An aspartate sits in the middle of the helical site on this bacterial chemotaxis protein, between a small hydrophobic patch and a stretch of mostly polar side chains. The binder was a nanobody, numbered here sequentially along its chain. All structures and binding outcomes were computed, and none was measured.

Target: MVTVDTAWTQQALDSLRVVRRKLYAIPESELGAMSLDDQVKYGDSLHQTGLAILKLEAAKLKGVNDQFKEKEEGLKDAAVRLESDASALADAVKIIRVISDGIKLVTNIVTLLR

Starting nanobody: EVQLVESGGGLVQAGESLRLSCAASGSIANANVVGWYRQPPGKQREGVAAILAGNIKLYAESVKGRFAISKANAKNTVYLQMNSLRPEDTAVYYCKVRLLVDEYWGQGTQVTVSS

This is the structural model for those sequences.
Amino acid sequence: MVTVDTAWTQQALDSLRVVRRKLYAIPESELGAMSLDDQVKYGDSLHQTGLAILKLEAAKLKGVNDQFKEKEEGLKDAAVRLESDASALADAVKIIRVISDGIKLVTNIVTLLR
Amino acid sequence: EVQLVESGGGLVQAGESLRLSCAASGSIANANVVGWYRQPPGKQREGVAAILAGNIKLYAESVKGRFAISKANAKNTVYLQMNSLRPEDTAVYYCKVRLLVDEYWGQGTQVTVSS
Repeated sequence: MVTVDTAWTQQALDSLRVVRRKLYAIPESELGAMSLDDQVKYGDSLHQTGLAILKLEAAKLKGVNDQFKEKEEGLKDAAVRLESDASALADAVKIIRVISDGIKLVTNIVTLLR
Repeated sequence: EVQLVESGGGLVQAGESLRLSCAASGSIANANVVGWYRQPPGKQREGVAAILAGNIKLYAESVKGRFAISKANAKNTVYLQMNSLRPEDTAVYYCKVRLLVDEYWGQGTQVTVSS
């Protein structure tokens, strides 16, 4: 087991927490007015973001495998880009769709954690 | 790869009920999303009902109170109970399953509701 670089993991965590806060900031009234498909994207994105945060928090405590370590900087880059893209938008539907698309790369890397 | 096969569609009279089934070739117990979508004639595909992680069920406004989605994890099957059918429910109905980032769609089953 190789201990993660706390700087990159902490940056990824910070960015994903911002992304989660942006999803939580969307009012329920706006969510209810969206299409079913966008409501599903919202719920799924929130779930995947939360799972990624939990897995990274656990990885800080117990260490990671070599496959994850090789991808750690890529994870940080993906999380930071996702935060930046979501933060550049004001429209709730656009925010949801950007997060739904961008969380896939984060999820793919985080699934290396067991 | 997960294969999805819908069944249970057909021709029915307005006010009648149908139950759609979607059999998956693999486990759906941990699916992020399972759902039903439909494509009415000449229209774009639209969401009908979905089950999210945590067993949260969502329905399109047009079907609330009439349709019920469920899944049986032991059978790897998703169901859509459609009650009080209307002519505007006429569509090809598709099953969708999302496992992590991968989406799988069935080929669809026709539902036709005559007045």

In the starting model, that aspartate, target D44, took a hydrogen bond from N32 in CDR1 and a salt bridge from R98 in CDR3. Binder V33, L52 and L58 surrounded target V40, and framework Y37 hydrogen-bonded to target D37. Each design was built on the best so far, the working design.

The A50G, L52V, L58W variant's predicted binding fell far below the starting nanobody's, with no reliable pose. In CDR2, A50 had grazed target L36 and V40, L52 had lain against V40 and G43, and L58 had covered L36, Q39 and V40. Shrinking two residues while enlarging the third probably spoiled that fit.

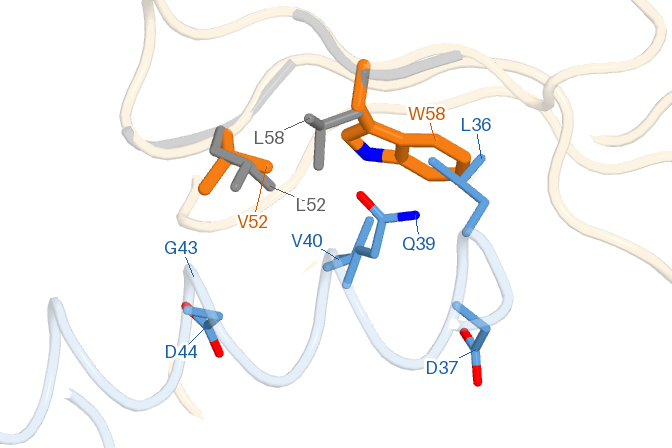
L58W and L52V laid onto the earlier pose near target L36, V40 and G43, with old side chains gray, new ones orange and target residues blue. Here and below, any dashes link polar atoms that lie close in one sampled model; the text follows the consensus of the predictions, so the two can differ.

Binding-wise, V33P, L52I, R98K, V101H was predicted to be severely impaired, and its position on the target was uncertain. V33 had touched target V40 and D44, and proline removes a backbone NH there. With L52, the salt bridge and a CDR3 contact also altered, no single cause stood out.

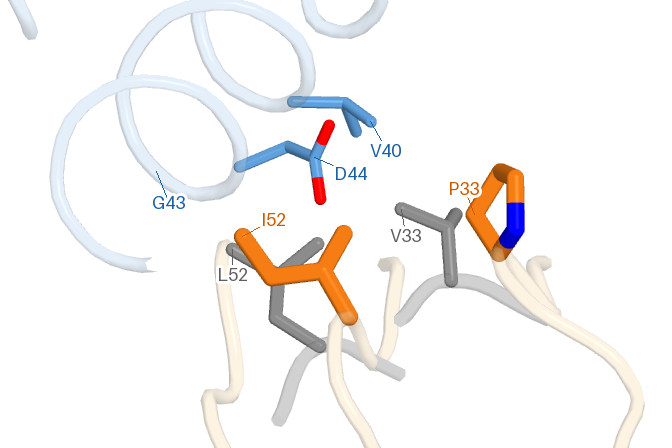
L52I and V33P near target V40, G43 and D44.

Checked in silico, A53K with V101T looked like a wash. Threonine kept valine's contact with target T107 and added a hydrogen bond to N108, but lost K104. Lysine only brushed target H47, where alanine had packed. Gains and losses may have cancelled, and the starting sequence stayed.

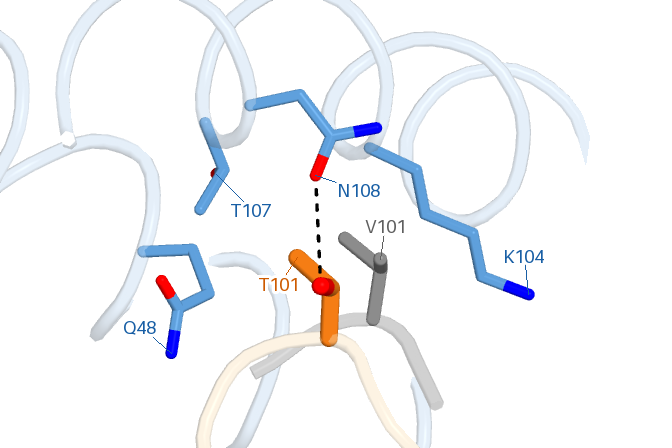
V101T among target Q48, K104, T107 and N108.

As for A50S with Y59R, the model had it binding far more loosely, without a dependable pose. Both original CDR2 residues had lightly touched target L36, so polar groups were perhaps unwelcome beside that greasy patch.

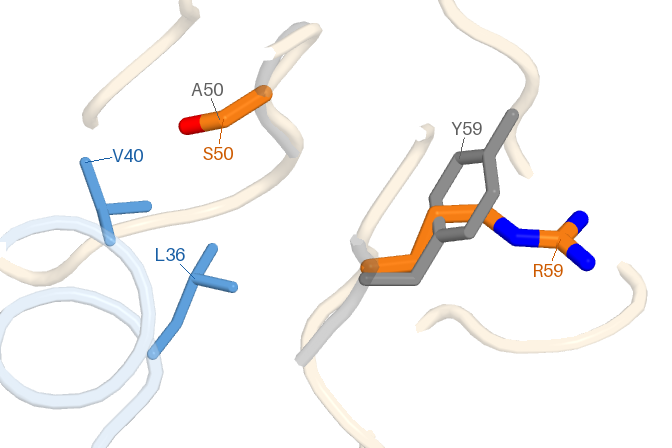
A50S and Y59R near target L36 and V40.

The N32R, A53H variant outperformed the working design in predicted binding and replaced it. Arginine gave up the hydrogen bond to target D44 and leaned on Q48 instead, while binder V101 lost touch with T107. Histidine still packed on target H47, plausibly offering more surface than alanine, though the two replacements were not separated.

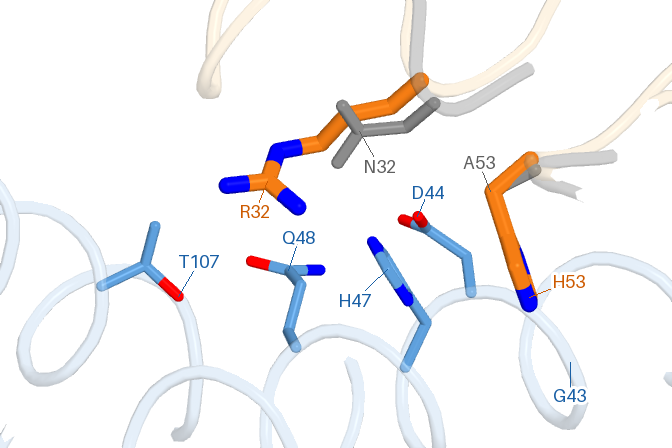
N32R and A53H near target D44, H47 and Q48.

For R32N, R98K, V101T, computed binding improved again, and all three were carried forward. N32 regained its hydrogen bond to target D44, and lysine preserved the salt bridge. T101 packed on target K104 and T107 while hydrogen-bonding to N108, and binder L100 gained a backbone hydrogen bond to Q48. Threonine has valine's shape plus a hydroxyl, which seemed to suit this polar corner.

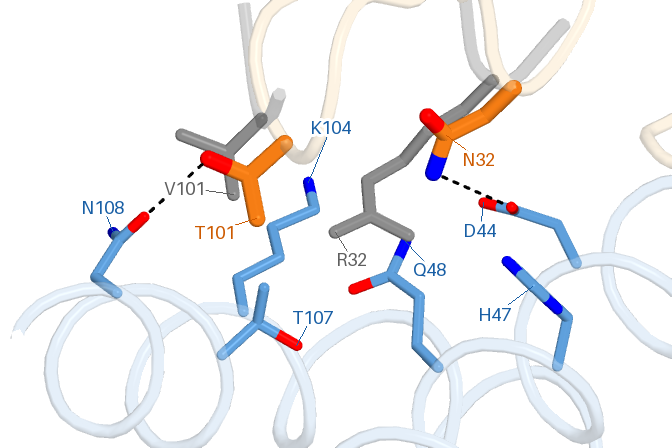
V101T and R32N with target D44, Q48, K104, T107 and N108.

In silico, N30G with I56V came out about even, and neither was kept. These CDR1 and CDR2 positions had no lasting target contact before or after, which likely explains the indifference.

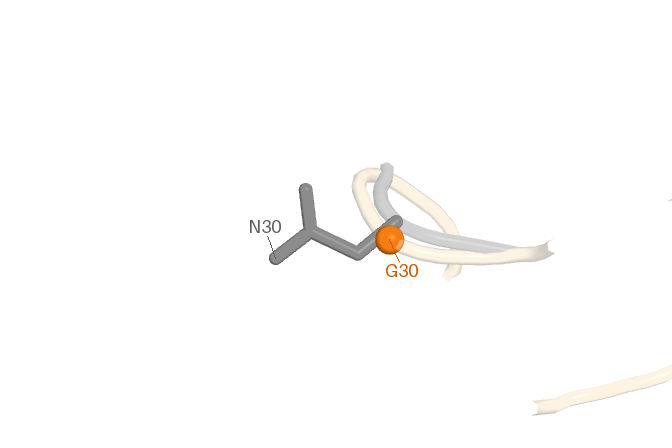
N30G, with no target residue close enough to draw.

Regarding N32Y, Y59F, L100A, the prediction was looser binding. Tyrosine traded the hydrogen bond to target D44 for packing on H47 and Q48, while F59 still only skimmed L36. Alanine lost both leucine's packing on target T111 and the backbone bond to Q48. Since R32 had done well without the D44 bond, I suspected the shortened CDR3 side chain more.

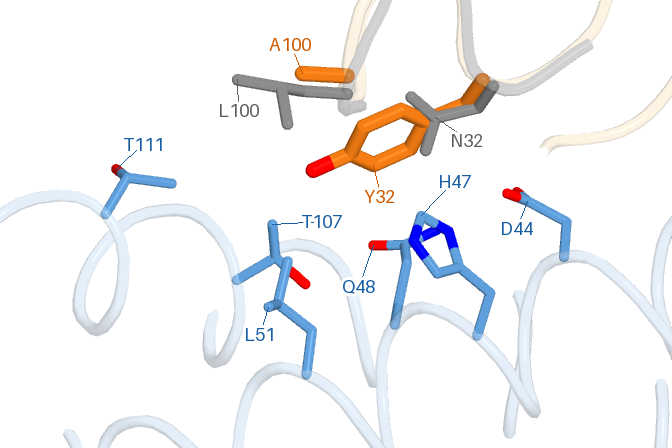
N32Y and L100A near target D44, H47, Q48 and T111.

The L52F, H53R, Y59N variant's modelled binding badly underperformed the working design. Residue 52 shifted from target V40 to G43, arginine scarcely reached H47, and N59 remained marginal at L36. Tellingly, the unchanged binder L58 lost L36, Q39 and V40 altogether. The larger ring may have levered CDR2 off the patch, a loss that new CDR3 contacts with target D44 and L51 did not offset.

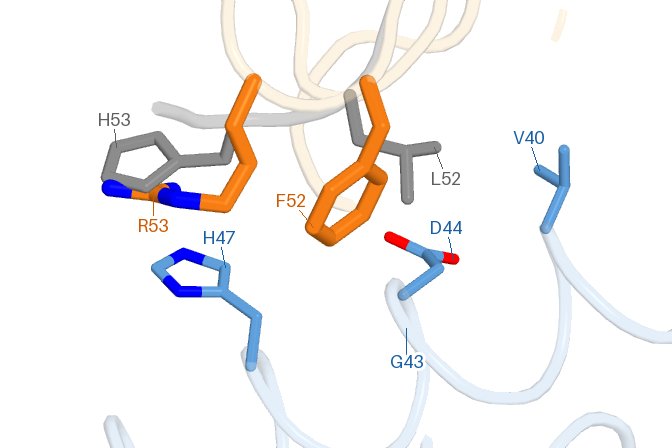
L52F and H53R near target V40, G43, D44 and H47.

Binding-wise, H53K, I56V, Y59I, K96Y was a predicted improvement and became the working design. Lysine packed on target H47 as histidine had, V56 stayed clear of the target, and I59 just grazed L36. Y96 in CDR3 lost lysine's faint contact with target D37. These contacts did not explain the gain.

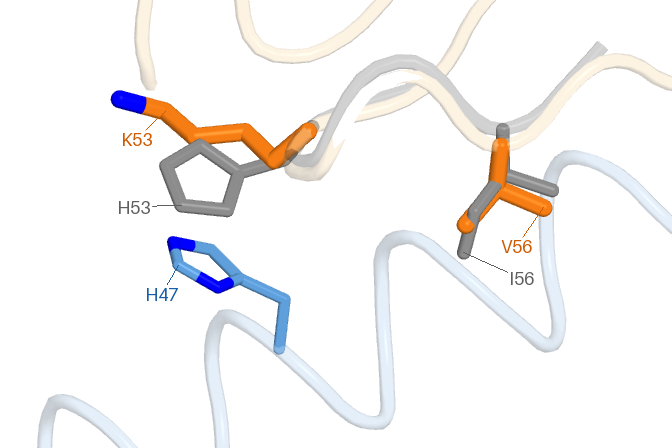
H53K and I56V with target H47.

Run through the model, L52Y, L58F, I59R, L100I looked like a major downgrade, with no convincing pose. Aromatic rings replaced both leucines around target V40, probably crowding it. The design also put a charge near target L36 and a beta-branched residue where L100 had packed on T107.

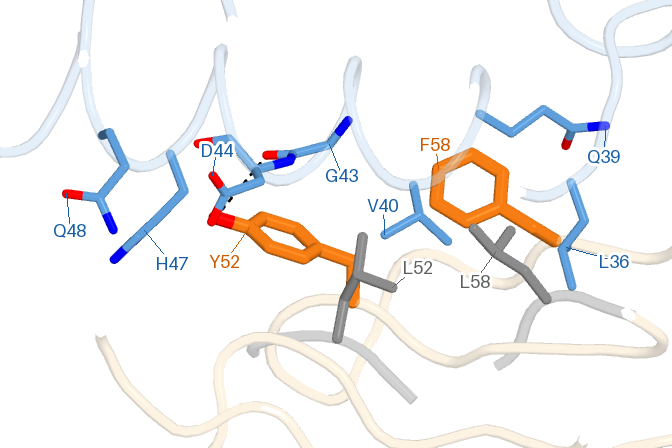
L52Y and L58F near target L36, Q39, V40 and G43.

As for A50Y, L58P, K98R, L100Y, it was expected to bind much more loosely and could not be placed reliably. Arginine at 98 had bridged to target D44 before, making it the weakest suspect. Likelier problems were tyrosine's bulk at 50 or 100, and proline removing leucine's reach across target L36, Q39 and V40.

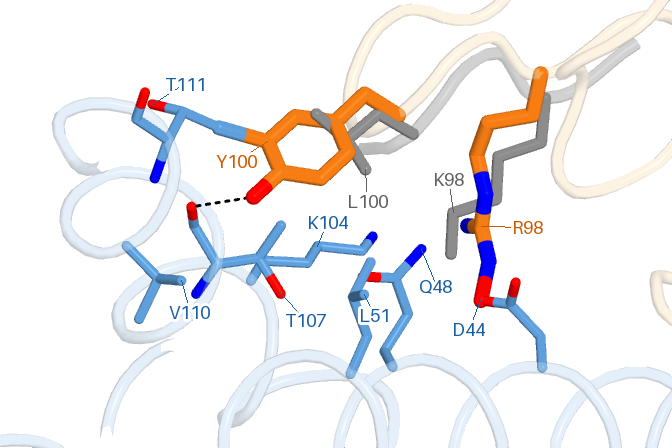
L100Y and K98R near target D44, Q48, K104 and T107.

The K53A, V56P, Y96K, T101V variant's computed binding trailed the working design's. Alanine still touched target H47, P56 made no steady contact, and K96 again brushed D37. Valine kept the packing on target K104 and T107 but could not hydrogen-bond to N108. That was the clearest loss, though the other replacements may have contributed.

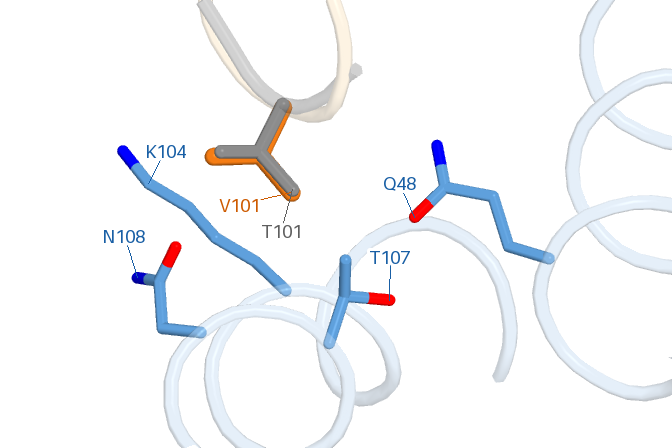
T101V among target Q48, K104, T107 and N108.

With L52F and L58F, predicted binding was heavily impaired and no trustworthy pose emerged. Only the two leucines over target V40 had changed, so hydrophobicity alone was evidently insufficient. Target G43 has no side chain, and the close approach it allows may leave little room for a rigid ring.

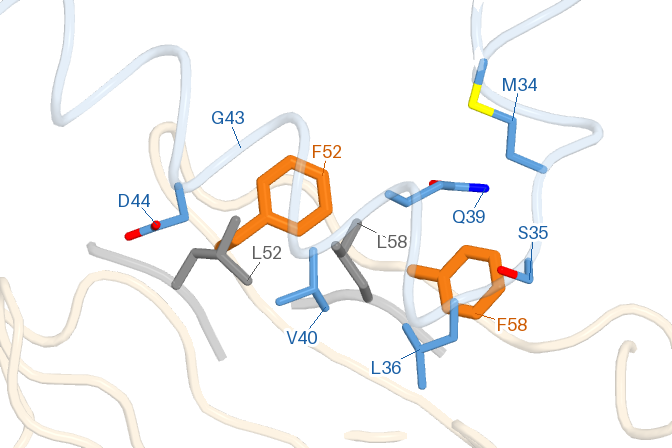
L58F and L52F near target L36, Q39, V40 and G43.

Checked in silico, N32E, A50E, K53Q looked like a steep downgrade, its pose unresolved. Glutamate at 32 would face the like charge of target D44, and at 50 it would sit beside nonpolar L36 and V40. Either could have outweighed any change at target H47.

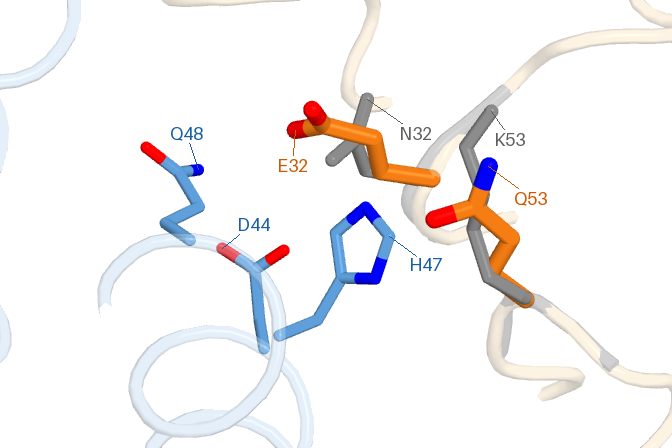
N32E and K53Q laid onto the earlier pose near target D44, H47 and Q48.

Regarding A50S, L52I, T101S, the model had it binding far more loosely, again without a settled pose. Serine at 101 kept a hydroxyl but dropped a methyl near target K104 and T107. The other two changed polarity and branching beside target V40, and each had appeared in an earlier large loss, suggesting that even modest changes there were costly.

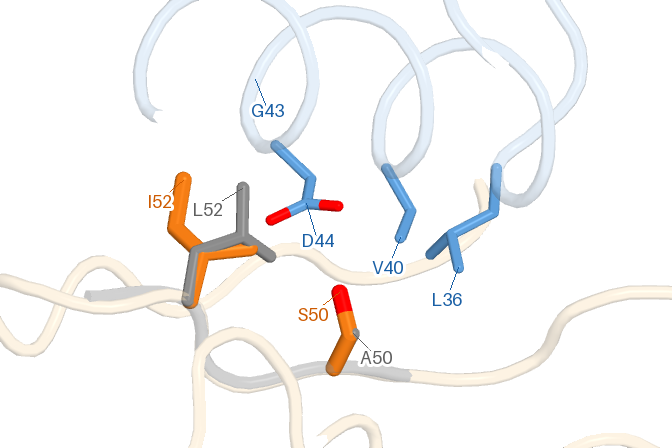
L52I and A50S laid onto the earlier pose near target L36, V40 and G43.

The best overall was the tenth design, predicted to bind far better than the start through a confidently modelled interface. Relative to the start, it carried A53K, I56V, Y59I, K96Y, R98K and V101T.

Final nanobody: EVQLVESGGGLVQAGESLRLSCAASGSIANANVVGWYRQPPGKQREGVAAILKGNVKLIAESVKGRFAISKANAKNTVYLQMNSLRPEDTAVYYCYVKLLTDEYWGQGTQVTVSS

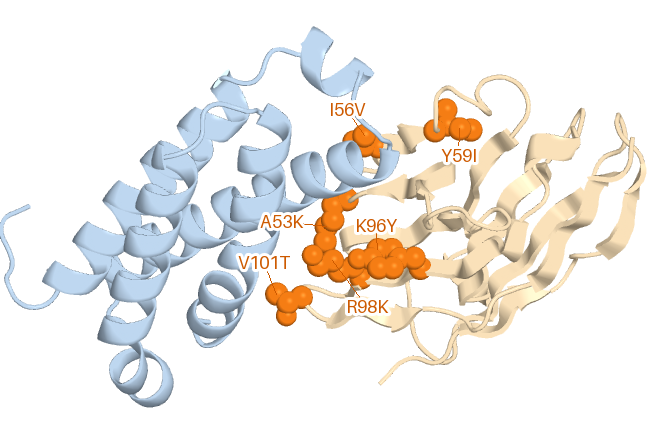
The final complex, target pale blue and binder pale orange, with side chains that differ from the start as orange spheres.

The predictions favored keeping binder A50, L52 and L58, supported by V33, around target L36, V40 and G43. Every design that changed one of those three fared far worse, although none was changed alone. Around target D44 they favored a positive side chain at binder 98 and asparagine at 32, with arginine also tolerated there. Binder Y37 held target D37, and histidine or lysine at 53 accompanied the gains beside target H47. In CDR3, they favored leucine at 100 and threonine at 101, which paired packing with a hydrogen bond to target N108. What they argued against was aromatic bulk or added polarity over the hydrophobic patch, an acid facing D44, and trimming L100.